# Reading a nanobody's interface with human TLR5

The starting design was a nanobody that rested all three CDR loops on a domain of human Toll-like receptor 5 (TLR5).

Target sequence: YKYDAYLCFSSKDFTWVQNALLKHLDTQYSDQNRFNLCFEERDFVPGENRIANIQDAIWNSRKIVCLVSRHFLRDGWCLEAFSYAQGRCLSDLNSALIMVVVGSLSQYQLMKHQSIRGFVQKQQYLRWPEDLQDVGWFLHKLSQQI

Starting nanobody: EVQLVESGGGLVQPGGSLRLSCAASGFTFKDYYMGWFRQAPGQEREFVALITWSGGSTLYSDSAKGRFTISRDNAKNTVYLQMNSLKPEDTGVYFCAAVSYQHDAEQEYDYWGQGTQVTVSS

The predicted pose of the binder on its target:
């Protein structure tokens, strides 16, 4: 694989993703970091079809991490990417898709979205912690799954 | 229109107490972390306290810990800062702020209030 993980998130969440995840996980942000990550703002080919870029990122990445926030759930491209990545996971019989819930989203609110409903019903997701003291443990746990 | 309106500031003697309030409108208050920051003249704005959206966890700066208590009332869309044992170095403008999720107490916040002045006279 070209990448350890593709990070799928809404562009409205980019500042949070950069500070919360990329600065701690991505080798291009620090040589002490572990993973070669892919994300749209840096790694997508300008001028290409956005669906083609998403499909390429999913197939060229060992893992797909979807950062499911309210912005993600309101973005048709993010939901399409989730559904496409889910199809890859079913085909490969592996846990390539990692769902991370970000923000104050209840299971009821998540269940409203058909694209993610299977993962939500099985409670097959991580939550970005409400308590900031747990962020270090969350990053370790996410790193173990990638 | 998002509004954060601080109140409860004023002049107090060293060792005294104040209770700050921040009334929020224009967003779903219960989905947001709330924080207090302060800024003394000629200084950068500094973190004071943070409370999670449920109120289940709090975080304090070293200077605030043990003296200040952050709390929230989600039914009233209000966050509070109880400040006890006030010192002259606590003087400054106190701001409330809101953000939907966090990685660090000092990261950028989505919304900010206008601030309320706290003066601790020696």
């Amino acid at each position: 694989y070209k990448y350890d993980a593709y990070l799928c998130f809404s562009s409205k969440d980019f500042t949070w993703v950069q500070n919360a995840l990329l600065k701690h996980l991505d080798t291009q942000y620090s040589d002490q970091n572990r993973f070669n990550l892919c994300f749209e703002e840096r790694d997508f080919v300008p001028g290409e079809n956005r669906i083609a870029n998403i499909q390429d990122a999913i197939w060229n990445s060992r893992k797909i991490v979807c950062l499911v926030s309210r912005h993600f759930l309101r973005d048709g491209w993010c939901l399409e990417a989730f559904s496409y990545a889910q199809g890859r996971c079913l085909s490969d019989l592996n846990s390539a898709l990692i769902m991370v819930v970000v923000g104050s989203l209840s299971q009821y609110q998540l269940m409203k979205h058909q694209s993610i409903r299977g993962f939500v019903q099985k409670q097959q997701y991580l939550r970005w912690p409400e308590d900031l003291q747990d962020v270090g443990w969350f990053l370790h746990k996410l790193s173990q799954q990638i | 229109e998002v509004q954060l309106v601080e109140s409860g500031g004023g002049l107090v003697q060293p060792g005294g107490s104040l209770r700050l309030s921040c009334a929020a409108s224009g967003f779903t208050f219960k989905d947001y972390y709330m924080g207090w920051f302060r800024q003394a003249p000629g200084q950068e704005r500094e973190f004071v306290a943070l409370i999670t959206w449920s109120g289940g966890s709090t975080l304090y700066s070293d200077s605030a810990k043990g003296r200040f208590t952050i709390s929230r009332d989600n039914a009233k869309n209000t966050v509070y800062l109880q400040m006890n044992s006030l010192k002259p170095e606590d003087t400054g403008v106190y701001f409330c702020a809101a953000v939907s999720y966090q990685h660090d107490a000092e990261q950028e916040y989505d919304y900010w209030g206008q601030g309320t002045q706290v003066t601790v006279s020696s």

Numbering is sequential along each chain, not by an antibody scheme. The structures and outcomes were all computed rather than measured, so read every effect on binding as a prediction.

CDR1 reached the target's Arg70, Ser104 and Glu130. CDR2 hydrogen-bonded to an acidic target loop at Glu130 and Asp131, while CDR3 lay against a surface including the target's Trp16, Trp128 and Leu132.

## CDR2 beside the target's Gly103 and Ser104

The first variant had histidine in place of the binder's Trp53, and predicted affinity was about maintained. Tryptophan had packed against the target's Gly103, Ser104 and Glu130, with its backbone hydrogen-bonded to Glu130. Histidine made no consistent contact and the nanobody sat differently, so it was not simply doing the same job. Trp53 stayed.

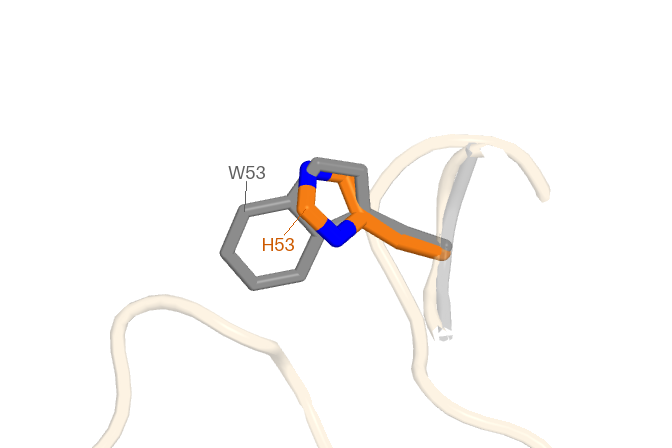
Histidine (orange) in place of Trp53 (gray), with the old binder laid onto the new pose and no target residue (blue in other close-ups) near enough to draw. Each close-up shows one of several predicted models, with close polar atoms joined by dashes; the text goes by what most predictions agree on, which may be fewer bonds.

The thing to know about asparagine in place of Trp53 is that it left the modelled interaction about as strong. Again the pose changed and the new residue found no lasting partner. The starting design remained the best so far.

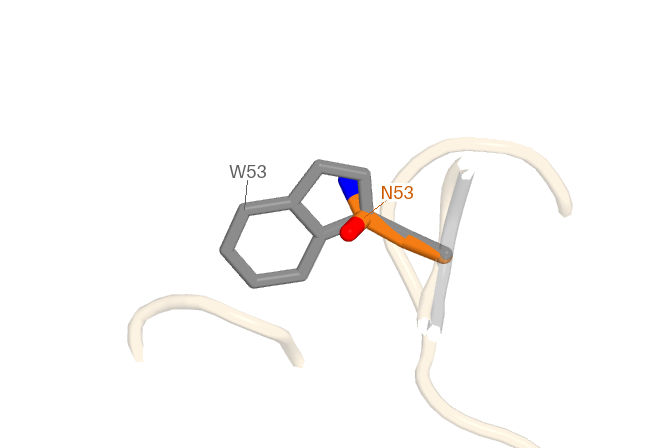
Asparagine in place of Trp53, with the old binder laid onto the new pose and no target residue near enough to draw.

## CDR3 facing the target's Arg70

Against the target, the form with glutamate in place of the binder's Ser100 was predicted to perform far better than the best design so far. Serine had only grazed the target's Gly103. Glutamate, longer and negatively charged, formed a salt bridge with the target's Arg70 and a hydrogen bond to His71. Reach and complementary charge probably explained the gain, and Glu100 was carried forward.

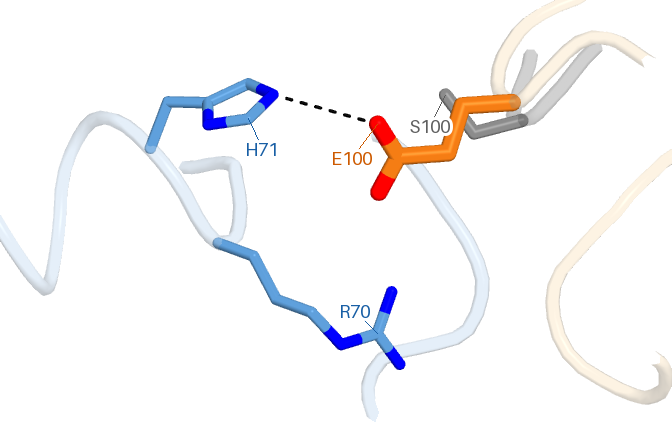
Glutamate in place of Ser100, with the target's Arg70 and His71.

## CDR2 along the acidic loop

With threonine in place of the binder's Ser57, predicted affinity worsened sharply. Serine had hydrogen-bonded to and packed against the target's Asp131, whereas the variant could not be placed reliably. Threonine keeps the hydroxyl but adds a methyl branch, which may have crowded that contact. Ser57 stayed.

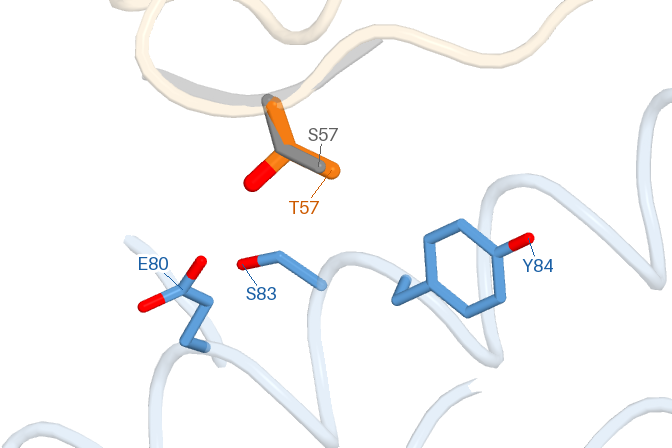
Threonine in place of Ser57, with the old binder laid onto the new pose and the target's Glu80, Ser83 and Tyr84 drawn.

Asparagine in place of the binder's Thr52, together with lysine in place of Trp53, greatly weakened the computed interaction. Threonine had hydrogen-bonded to the target's Glu130, and tryptophan had covered Gly103, Ser104 and Glu130. No dependable pose emerged, although a lysine might seem suited to an acidic neighborhood. Neither change could be blamed alone, and both were dropped.

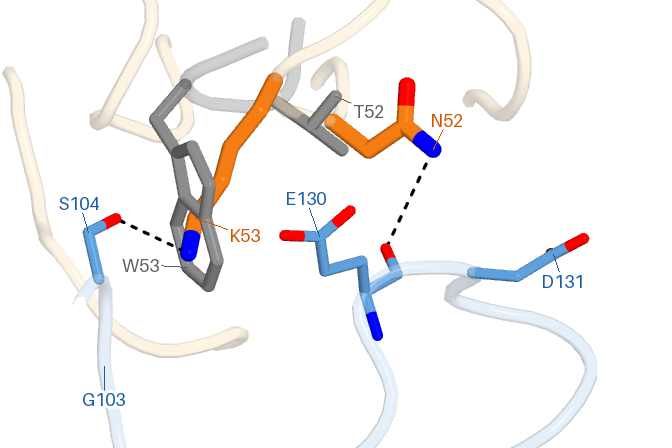
Asparagine and lysine in place of Thr52 and Trp53, with the target's Gly103, Ser104, Glu130 and Asp131.

The form with methionine in place of Trp53 was predicted to perform far worse than the best design so far. Its placement was uncertain, so Trp53 stayed. A flexible chain may replace a broad ring poorly against the target's Gly103 and Ser104. Histidine and asparagine had cost little before Glu100 arrived, so the ring's value may have depended on the rest of the interface.

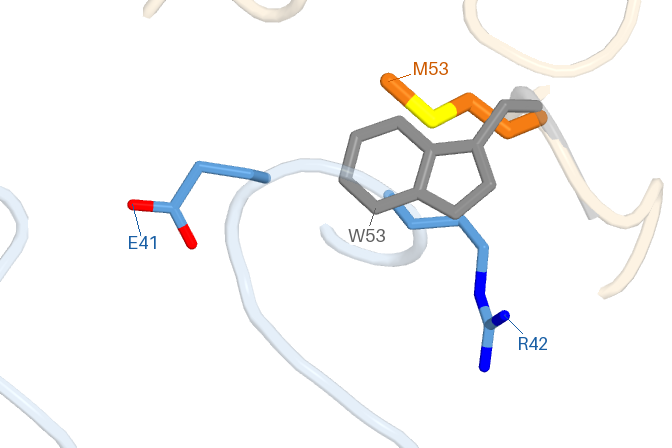
Methionine in place of Trp53, with the old binder laid onto the new pose and the target's Glu41 and Arg42 drawn.

## CDR3 against the target's Trp16

With phenylalanine in place of the binder's Tyr101, predicted affinity held about level. Both rings packed against the target's Trp16, Ser69, Val102 and Gly103, suggesting that the ring mattered more than the hydroxyl. Tyr101 was retained.

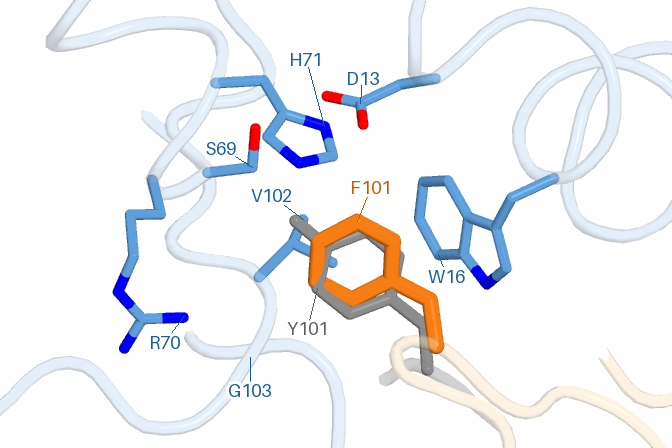
Phenylalanine in place of Tyr101, with target residues including Trp16, Ser69, Val102 and Gly103.

## The edge of CDR1 and the acidic loop

The thing to know about serines in place of the binder's Lys30 and Thr52 is that together they strengthened the predicted interaction. Position 30 only brushed the target's Ser104 before and after, while Ser52 kept threonine's hydrogen bond and packing with the target's Glu130. The contacts did not explain the gain or show which change supplied it. Both were carried forward.

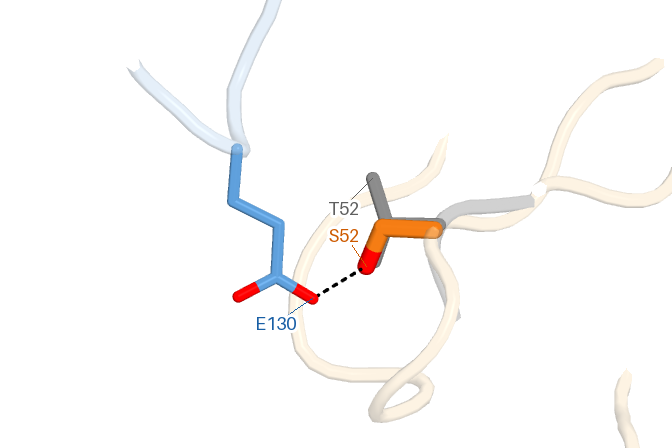
Serine in place of Thr52, with the target's Glu130.

The form with lysine in place of the binder's Ser30 and tryptophan in place of Ser57 was predicted to perform far worse than the best design so far. Ser30 had skimmed the target's Ser104 and Ser57 had hydrogen-bonded to Asp131, but the variant had no trustworthy pose. Crowding at position 57 would fit the earlier threonine result, though this pair did not isolate it. Both serines stayed.

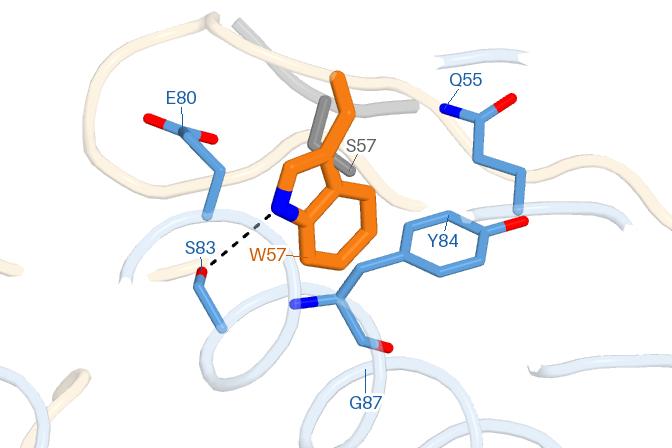
Tryptophan in place of Ser57, with the old binder laid onto the new pose and the target's Gln55, Glu80, Ser83, Tyr84 and Gly87 drawn.

## The target's helices at Asn19 and Arg70

With asparagine in place of the binder's His103, predicted affinity worsened. Either residue lay against the target's Asn19 and Ala20. Elsewhere, the binder's Trp53, Tyr101 and Glu106 gained hydrogen bonds, while its Asp31 and Leu50 lost packing against the target's Arg70 and Leu132, respectively. The lost packing may have outweighed the new bonds. His103 stayed.

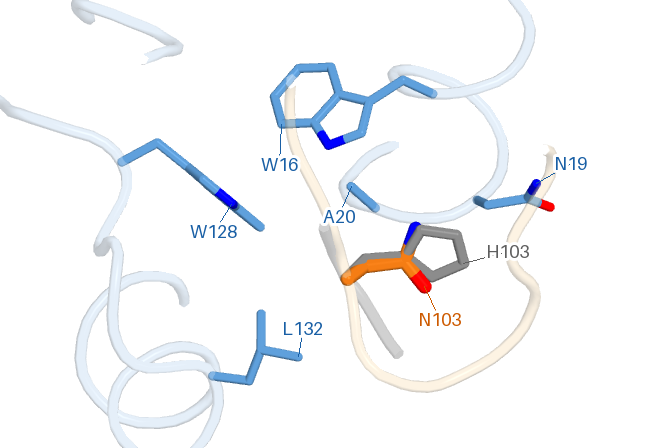
Asparagine in place of His103, with the target's Trp16, Asn19, Ala20, Trp128 and Leu132.

Tyrosine in place of the binder's Asp31 strengthened the modelled interaction. Aspartate had made a salt bridge with the target's Arg70 and a hydrogen bond to Ser104. Tyrosine kept only the packing against Arg70, and the binder's Glu100 lost its hydrogen bond to the target's His71. With Glu100 already supplying a countercharge, an aromatic face may have suited the arginine better than another acid. Tyr31 was carried forward.

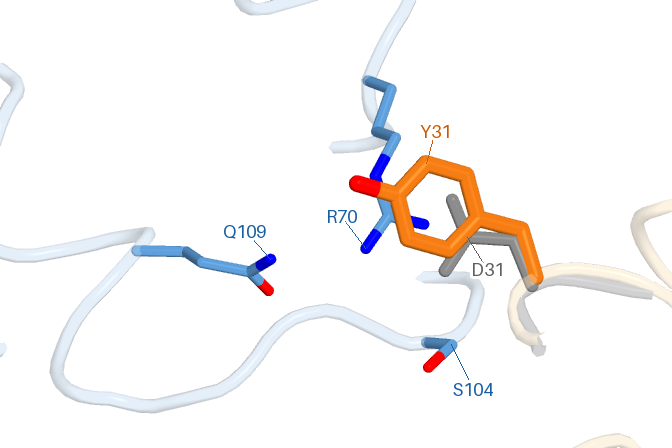
Tyrosine in place of Asp31, with the target's Arg70, Ser104 and Gln109.

## Along the target from Trp128 to Gln133

The form with asparagine in place of the binder's Gly56 was predicted to perform on a par with the best design so far. Both residues made only glancing contact with the target's Glu130. The binder's Tyr33 gained a hydrogen bond to the backbone of the target's Pro129, without evident benefit. Gly56 stayed.

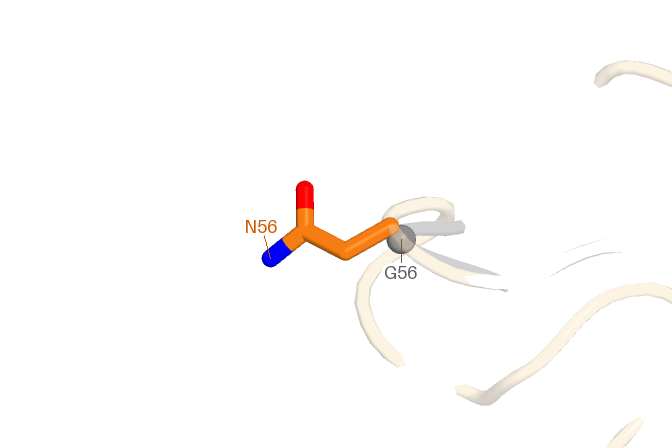
Asparagine in place of Gly56, with no target residue near enough to draw.

With alanine in place of the binder's Gln102, predicted affinity improved greatly. Alanine kept the backbone hydrogen bond to the target's Trp128 and the packing against Leu132, and added a backbone hydrogen bond to Trp16. The binder's Tyr101 also gained a hydrogen bond to the backbone of the target's Arg70. The smaller side chain probably let CDR3 settle more snugly. Ala102 was carried forward.

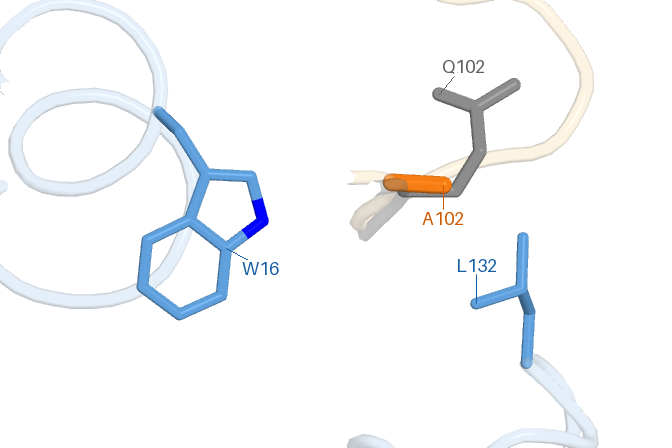
Alanine in place of Gln102, with the target's Trp16 and Leu132.

The thing to know about tyrosine in place of the binder's Leu59 is that it weakened the predicted interaction. Both residues rested on the target's Gln133. Although the binder's His103 gained contact with the target's Trp16, its Leu50 lost packing against the target's Leu132, and its Ser57 lost the hydrogen bond to the target's Asp131. The larger ring may have nudged CDR2 out of position. Leu59 stayed.

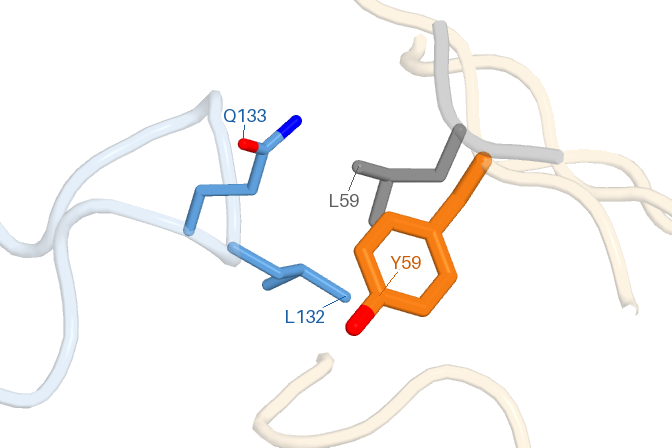
Tyrosine in place of Leu59, with the target's Leu132 and Gln133.

## The whole interface

The best design overall carried Ser30, Tyr31, Ser52, Glu100 and Ala102. It was predicted to bind far better than the start, with a confidently modelled interface.

Final nanobody: EVQLVESGGGLVQPGGSLRLSCAASGFTFSYYYMGWFRQAPGQEREFVALISWSGGSTLYSDSAKGRFTISRDNAKNTVYLQMNSLKPEDTGVYFCAAVEYAHDAEQEYDYWGQGTQVTVSS

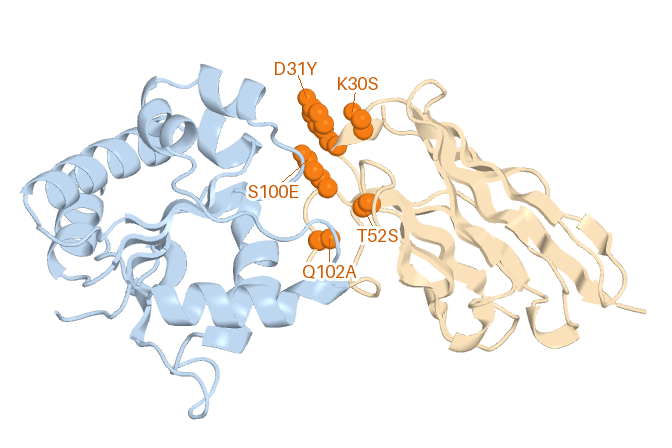
The final complex, with the target pale blue, the binder pale orange and side chains that differ from the start as orange spheres.

For this surface, the predictions favored an acid at binder position 100 and an aromatic ring at 31, both meeting the target's Arg70. In the rest of CDR3, they favored a ring at 101 against the target's Trp16, a small residue at 102 with its backbone available for hydrogen bonding, and histidine over asparagine at 103.

Along the target's Glu130 and Asp131, they favored small hydroxyl side chains at binder positions 52 and 57, supported by the binder's Tyr33 and Ser54, which were never varied. With Glu100 present, they also favored keeping Trp53. They argued against branching or bulk at 57, against tyrosine at 59, and against assuming that extra hydrogen bonds will make up for lost packing.